# Mutating a nanobody against a bacterial response regulator

The starting design was a 113-residue nanobody (VHH), modelled against a two-component response regulator from Gammaproteobacteria, possibly just one domain of it. Every structure and binding effect described here was computed, not measured.

Target sequence: MRSKLLIVEGNQDIAGILADYFEVQGAEVDFATNGELGFKLALESNFDAIILDLMLPKMDGLSVAKELRKQGCTTPILMLTALDDKQDLLNGFESGADDYLAKPFDLDVLNARISALIKRQQGRRSLRHIKIRQPRVKHG

Starting nanobody: QVQLQESGGGLVQAGGSLRLSCAASGNSISDFPTGWYRQAPGKEREFVAAIWLLGNTLYADSVKGRFTISRDNAKNTVYLQMNSLKPEDTAVYYCASLSGDYWGQGTQVTVSS

This is the structural model for those sequences.
């Protein structure tokens, strides 16, 4: 299955490792070095999932996820965070992410979580299509 | 419209246990990450625990090892099992989506010494 992934990560070494890994897995990967670019790309293209670092230049990952959800983006988001930032992530901040993974992380674990989020979203779309076959008015 | 309703709060002696429930209606609880927050008198609201879509959990340091968050998709409910309760756990406990879009009304937990 050819998935299209967006990686939003300011650390070029980490981004390179992620891009190489997922491309070997057969994914199409786009890359953003800061939150503002990540936000723009996520709205301009259809991605199957977004791997989003918490600590980003310009616009932090929490703000990116929140603003994407405000724009109606339902793309699965997995947040990458430093271990010591997890409580600050949720303490007083709202999150639009669907899952998280602490750095340092196992690439196979990341892949498994991304794959599960993609599959879950595809199942949600199938259920929504079944409901939509009747009225097309609302989904919440 | 999503609605969250907490239950299970009450008065309990220190060292005791309570289980809070957060029942969702209007949407599946499996559609969004859910968390518990609490607010004690005269203090700011603070994070307690969260459960993410794939079952990953996160706890505030003050409750690690004593509290357990879980989800029952069939009952459309998230739970907070609170063990070894301390007077410092006295607060109104709120269930909320982690996005901040949906909040319950809160349930009072009072731990007496």
């Amino acid at each position: 299955m050819r998935s299209k992934l967006l990686i939003v990560e300011g650390n070029q070494d980490i981004a390179g490792i992620l891009a190489d890994y997922f491309e070997v897995q057969g994914a199409e990967v786009d890359f953003a070095t800061n939150g503002e670019l990540g936000f723009k790309l996520a709205l301009e293209s259809n991605f199957d999932a977004i791997i989003l670092d918490l600590m980003l230049p310009k616009m932090d990952g929490l703000s990116v996820a929140k603003e994407l959800r405000k724009q109606g983006c339902t793309t699965p988001i997995l947040m990458l965070t430093a271990l010591d930032d997890k409580q600050d992530l949720l303490n007083g901040f709202e999150s639009g992410a669907d899952d998280y993974l602490a750095k340092p992380f196992d690439l196979d674990v990341l892949n498994a979580r991304i794959s599960a989020l993609i599959k879950r979203q595809q199942g949600r779309r199938s259920l929504r299509h079944i409901k939509i076959r009747q009225p097309r008015v609302k989904h919440g | 419209q999503v609605q969250l309703q907490e239950s299970g709060g009450g008065l309990v002696q220190a060292g005791g246990s309570l289980r809070l429930s957060c029942a969702a209606s209007g949407n599946s609880i499996s559609d969004f990450p859910t968390g518990w927050y609490r607010q004690a008198p005269g203090k700011e609201r603070e994070f307690v625990a969260a459960i993410w879509l794939l079952g990953n959990t996160l706890y505030a340091d003050s409750v690690k090892g004593r509290f357990t968050i879980s989800r029952d998709n069939a009952k459309n409910t998230v739970y907070l099992q609170m063990n070894s309760l301390k007077p410092e756990d006295t607060a109104v406990y709120y269930c909320a989506s982690l996005s901040g879009d949906y909040w319950g009304q809160g349930t009072q937990v009072t731990v007496s010494s």

Numbering is sequential along each chain, not by an antibody scheme. CDR2 made most of the initial contacts: W52 lay across target L90 and A97 through Y100, L53 paired backbones with target D98, and L54 rested against target R113, A116 and L117. In CDR1, D31 formed a salt bridge with target R120, while CDR3 hydrogen-bonded to the backbone of target S95.

Each mutant was built on the best design so far, called the reference, and compared with it.

## 1. L53Y + S99N

The predicted affinity of L53Y + S99N came out far behind the reference. Binder L53 (CDR2) and S99 (CDR3) had made backbone hydrogen bonds to target D98 and S95, respectively, and the mutant had no reliable pose. Tyrosine may have been too bulky, but neither mutation was tested alone.

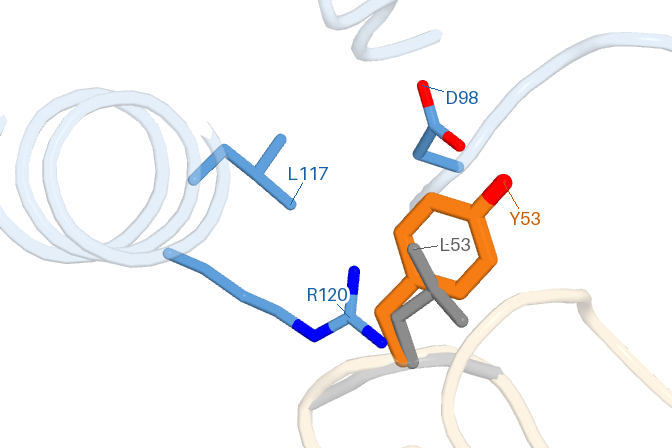
L53Y overlaid on the earlier pose near target D98, L117 and R120, with the old side chain gray, the new one orange and target residues blue. These views use one predicted model apiece and draw its polar contacts as dashes; a bond that most other predictions lack is treated as absent in the text.

## 2. N56Q

Judged against the reference, N56Q gave weaker predicted binding. This CDR2 asparagine had leaned on target Y100 and hydrogen-bonded to its backbone. Glutamine carries the same amide one carbon farther out, which perhaps fitted this starting arrangement poorly, though the pose was too uncertain to tell.

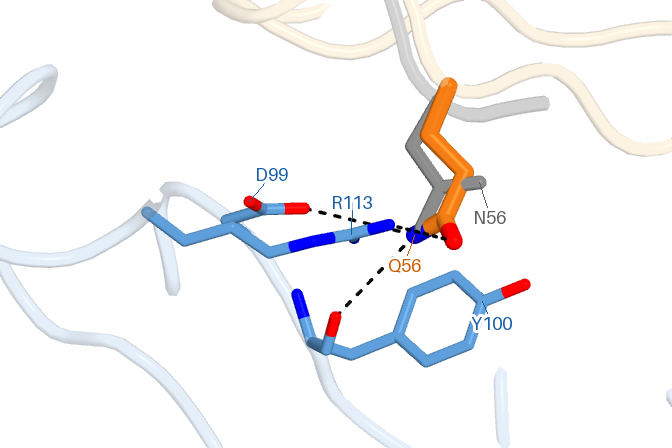
N56Q with target D99, Y100 and R113.

## 3. S30F + S99G

Predicted binding after S30F + S99G was greatly improved, making this the new reference. In CDR1, F30 kept the serine's backbone hydrogen bond to target R120. In CDR3, G99 only grazed target R69 and G96, and both it and L98 lost their bonds to target S95.

The pose shifted, bringing binder D31 into a salt bridge with target R124, P33 against target F93, and framework Y37 into a hydrogen bond with target E94. The new seating probably explained the gain, but neither mutation could be credited individually.

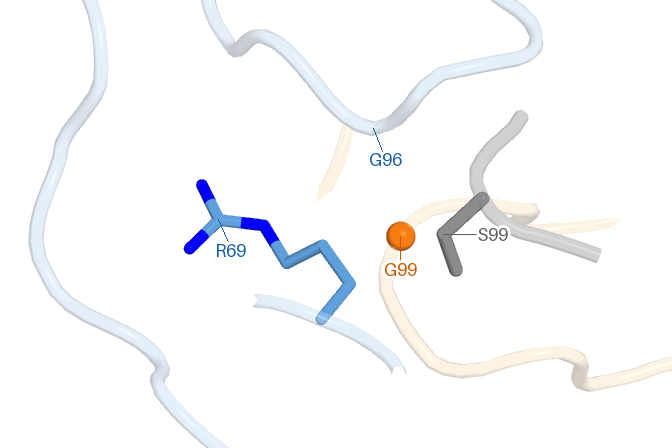
S99G near target R69 and G96, with the old binder overlaid on the new pose.

## 4. L98V

The L98V mutant fell behind the reference in computed affinity. The shorter CDR3 side chain traded contact with target E94 for F93 and G96. As the pose moved, binder I29 reached target L127, but Y37 left target F93. Valine's greasy contacts apparently did not pay for the rearrangement.

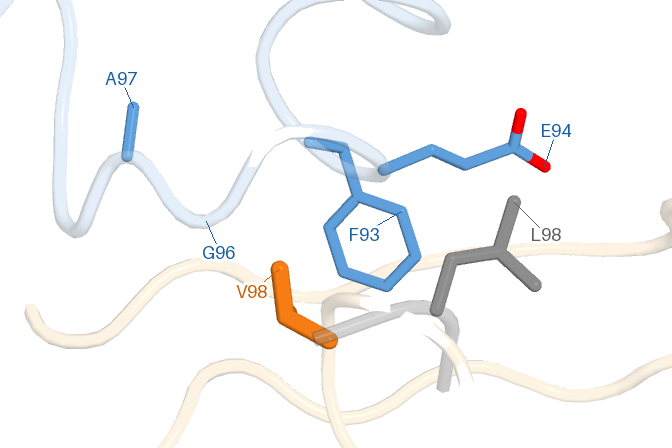
L98V with target F93, E94, G96 and A97.

## 5. G35V

Relative to the reference, G35V sharply diminished predicted binding. Glycine at this CDR1 position had scarcely reached target F93. Valine pressed against the ring, but binder Y37 lost its own contact there. Two like-charge pairings also disappeared, without rescuing the mutant. Most likely, the space left by glycine was needed to seat F93.

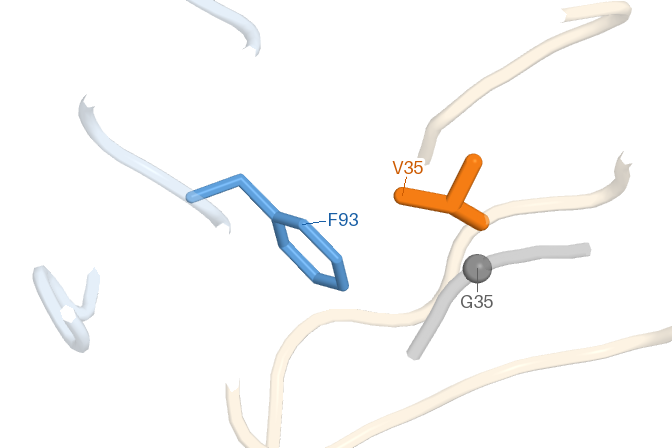
G35V beside target F93.

## 6. L53I + L98D

Modelled binding after L53I + L98D was much reduced. Binder I53 still touched target D98, L117 and R120 but lost leucine's backbone hydrogen bond to D98. The new CDR3 aspartate left target E94 for a salt bridge with R128, while binder D31 swapped its salt bridge to target R124 for a backbone hydrogen bond. Branching next to the backbone may have disturbed the pairing at position 53, although either mutation could have caused the drop.

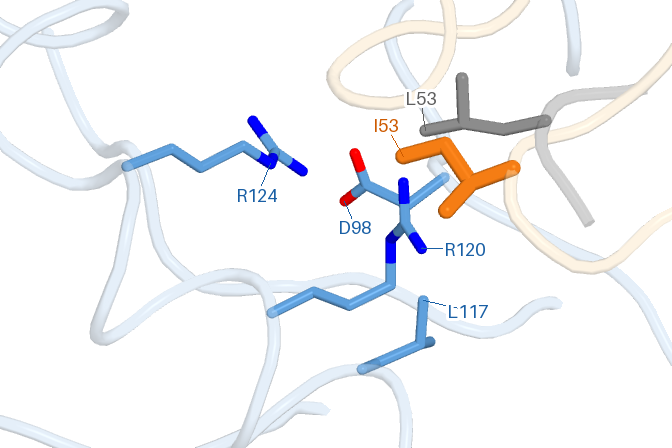
L53I with target D98, L117, R120 and R124.

## 7. L53K

The predicted affinity of L53K landed far below the reference's, and no dependable pose emerged. Leucine had nestled among target D98, L117 and R120. Lysine might seem a good partner for the aspartate, but it would also bring positive charge beside an arginine and a hydrophobic side chain. The site seemed to prefer leucine's shape and neutrality.

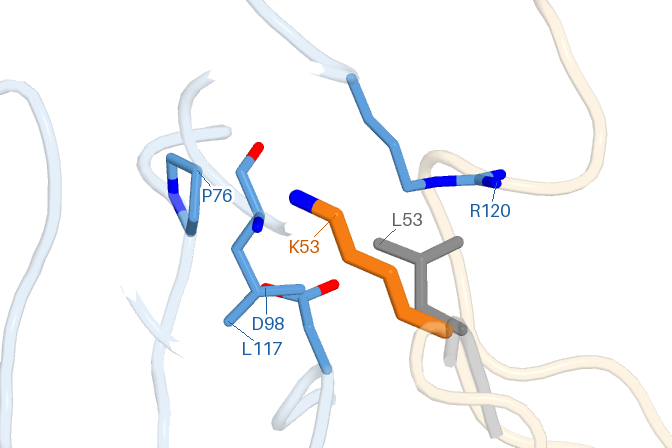
L53K overlaid on the earlier pose, with target P76, D98, L117 and R120.

## 8. L98N

Compared with the reference, L98N improved predicted binding and was carried forward. Where leucine had touched target E94, asparagine lay against F93 and G96 and hydrogen-bonded to the backbone of G96 and A97. Binder G99 gained a backbone bond to target F93 and D31 a salt bridge to target R120, while F30 lost its bond to R120 and Y37 its F93 contact.

Valine had reached F93 and G96 too, so the advantage probably came from the amide, which could satisfy the loop's exposed backbone.

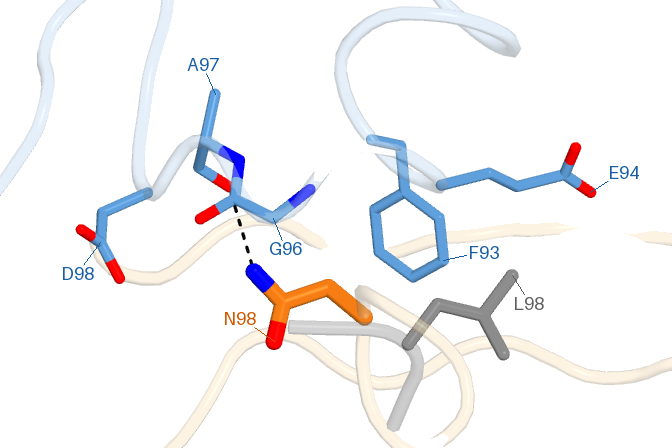
L98N with target F93, E94, G96, A97 and D98.

## 9. L54Q

Computed binding after L54Q was greatly weakened. This CDR2 leucine had covered target D99, R113, A116 and L117. Glutamine retained only the charged pair, and the pose shifted. The helical patch at A116 and L117 appeared to need a nonpolar partner of the right shape.

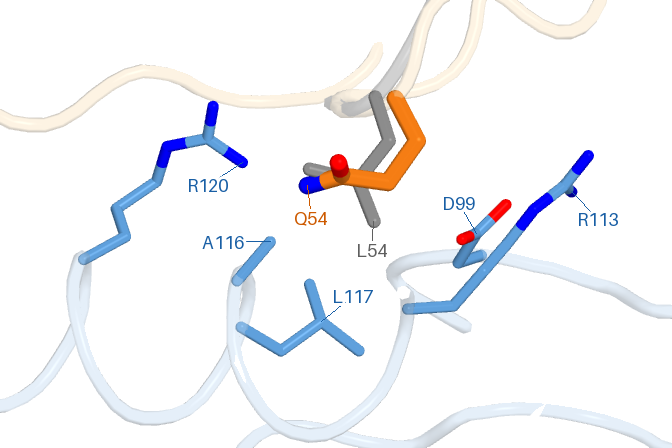
L54Q with target D99, R113, A116, L117 and R120.

## 10. G99Q

G99Q came out about even with the reference in predicted affinity and was not kept. Glycine's backbone bond to target F93 gave way to contacts with target R69 and G96, plus hydrogen bonds to D98 and the G96 backbone. Binder N98 exchanged its bond to target G96 for one to F93, and D31 lost its salt bridge with target R120. Gains and losses seemed to cancel.

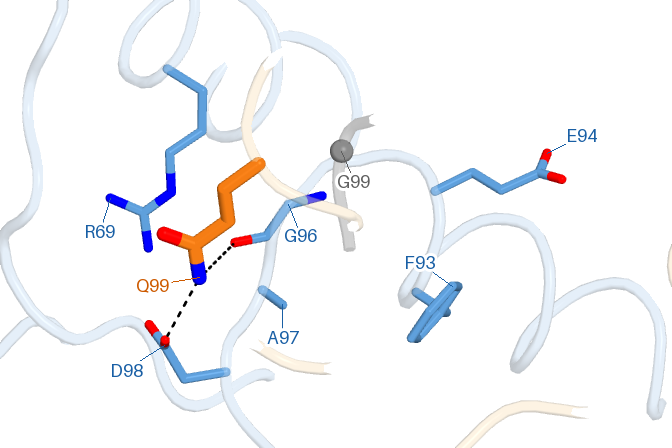
G99Q with target R69, F93, E94, G96, A97 and D98.

## 11. L58R

Measured by its predicted binding against the reference, L58R was far weaker, and it could not be placed with confidence. This CDR2 leucine had rested on target K86, L89 and L90. Arginine plausibly spoiled that hydrophobic contact while putting like charge near the lysine.

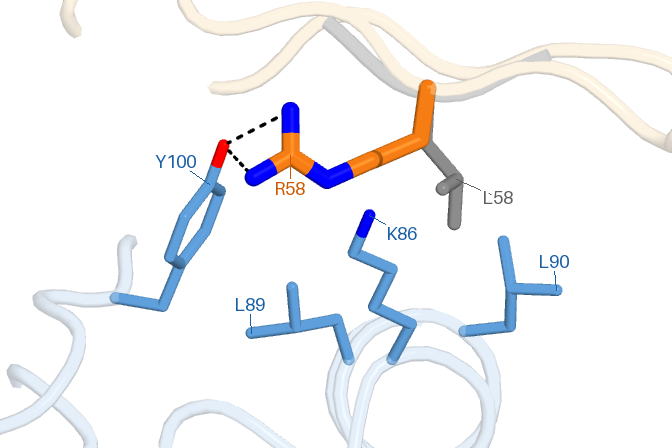
L58R with target K86, L89, L90 and Y100.

## 12. L54Y + N98S

Predicted binding after L54Y + N98S dropped steeply. Binder Y54 abandoned target R113, A116 and L117 and only brushed D99. Binder S98 still touched target F93 but lost asparagine's bonds to G96 and A97, and binder N56 lost a hydrogen bond to target D99. Both mutated sites gave up contacts, so the blame could not be divided.

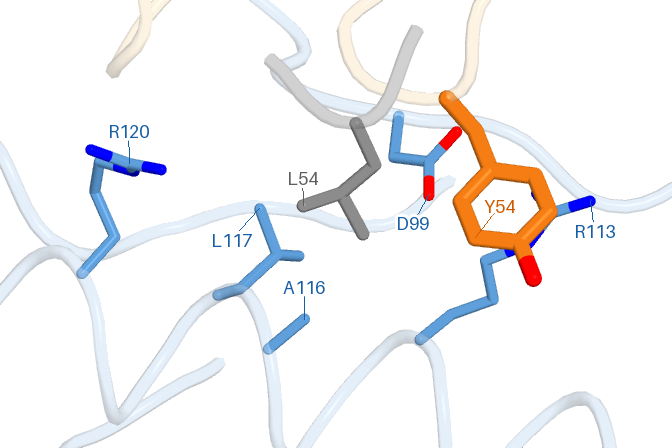
L54Y with target D99, R113, A116, L117 and R120.

## 13. W52S

The computed affinity of W52S trailed the reference by a wide margin, with no convincing pose. This CDR2 tryptophan had spanned target L89, F93, D98, D99 and Y100, bridging helix and strand. Serine presumably left too much of that central surface uncovered.

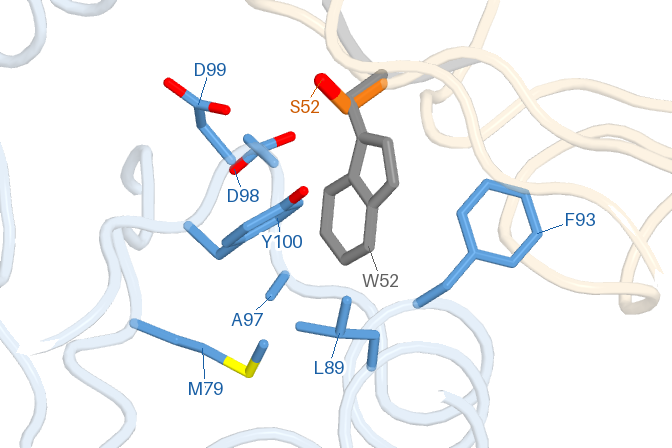
W52S overlaid on the earlier pose, with target M79, L89, F93, A97, D98, D99 and Y100.

## 14. L58N

Against the reference, L58N greatly reduced modelled binding. In place of leucine's contacts with target K86, L89 and L90, asparagine merely skimmed L89 and Y100. Binder F30, Y37 and W52 picked up contacts, but N98 lost its hold on target F93 and G96. With a neutral polar residue also faring badly, position 58 appeared to need hydrophobicity.

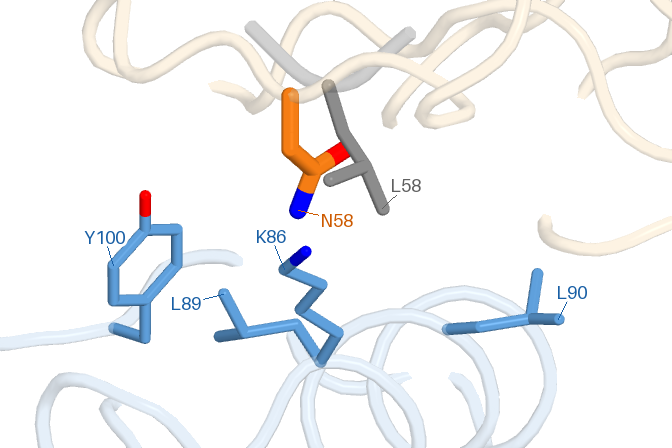
L58N with target K86, L89, L90 and Y100.

## 15. Y59V

Predicted binding after Y59V was essentially unchanged, so the reference stayed. Both side chains at this CDR2 position made only glancing contact with target K86, as expected of a peripheral site. A new backbone hydrogen bond between binder D31 and target R124 brought no evident benefit.

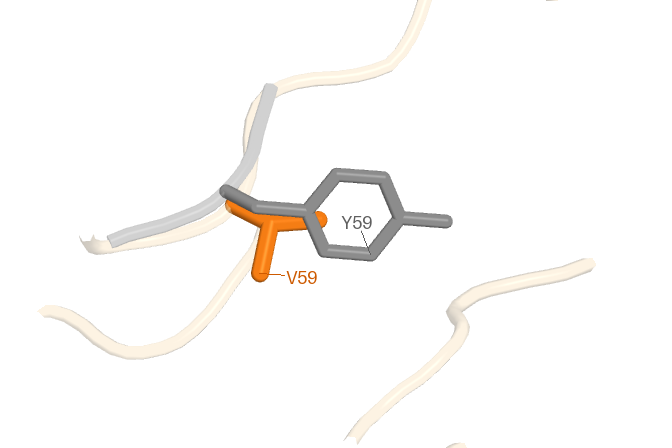
Y59V, with no target residue close enough to be drawn.

## 16. N56R

N56R finished roughly level with the reference in predicted affinity and was not adopted. Arginine kept asparagine's interactions with target Y100 and turned its hydrogen bond to target D99 into a salt bridge. It also lay against the like-charged target R113, and binder L54 lost contact with D99. Attraction and repulsion may have offset each other.

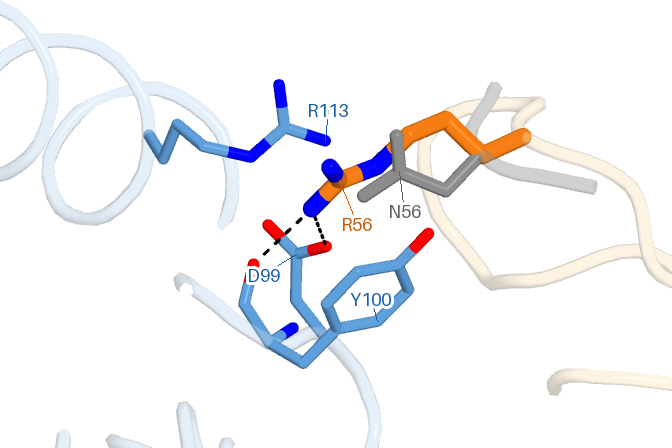
N56R with target D99, Y100 and R113.

## 17. N56Q

Judged against the current reference, N56Q strengthened predicted binding and was kept. Glutamine preserved the bonds to target D99 and the Y100 backbone, added another to Y100, and reached R113 without a positive charge. Binder D31 lost its salt bridge with target R120.

The same mutation had been unfavorable in mutant 2. Since then, S30F, S99G and L98N had come in and the pose had shifted, which likely gave the longer amide a suitable geometry.

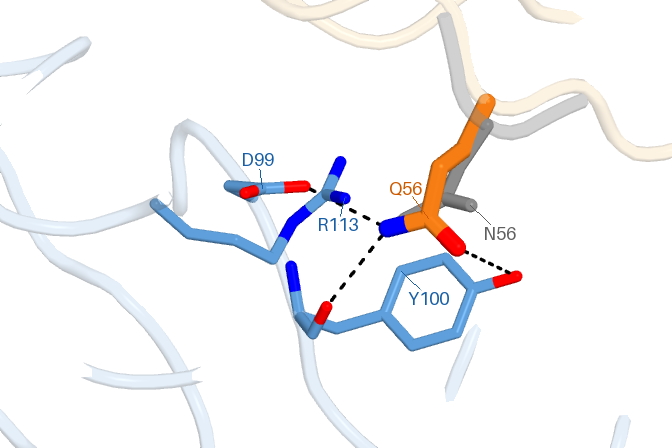
N56Q on the later reference, with target D99, Y100 and R113.

## What the predictions favor

The best design was mutant 17, carrying S30F + N56Q + L98N + S99G. It had a confidently modelled interface and far better predicted binding than the start.

Final nanobody: QVQLQESGGGLVQAGGSLRLSCAASGNSIFDFPTGWYRQAPGKEREFVAAIWLLGQTLYADSVKGRFTISRDNAKNTVYLQMNSLKPEDTAVYYCASNGGDYWGQGTQVTVSS

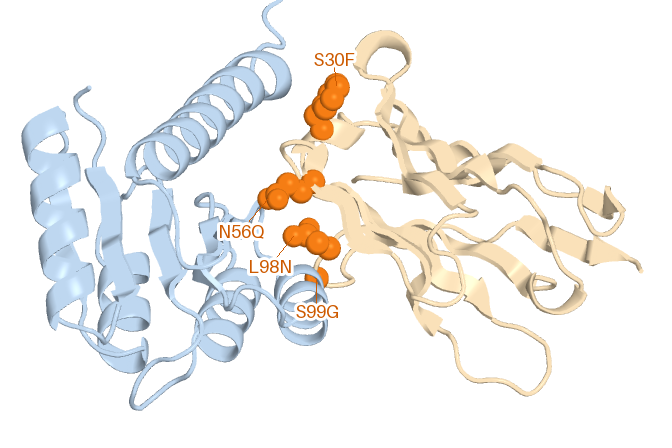
The final complex, with the target pale blue, the binder pale orange and side chains that differ from the start as orange spheres.

The predictions favored a hydrophobic CDR2 core: a broad aromatic, W52, over target L89, F93 and A97 through Y100, with leucines at 53, 54 and 58. These covered target L117 and R120, A116 and L117, and L89 and L90, respectively, and L53 also paired with the target D98 backbone. Glycine at binder position 35 appeared to leave room for target F93.

Around that core, neutral amides did best: binder N98 for the target's G96 and A97 backbone and, in the final background, Q56 for target D99 and Y100. Binder F30 lay against target R120 and D31 paired with target R124 and R128, though their individual contributions were never isolated. Positions 59 and 99 tolerated the single substitutions tried.

The changes to avoid, by these predictions, were shrinking W52, filling position 35, and putting polar or charged side chains in place of the three leucines. New salt bridges did not guarantee a gain, and a mutation's value could reverse once the rest of the binder had changed.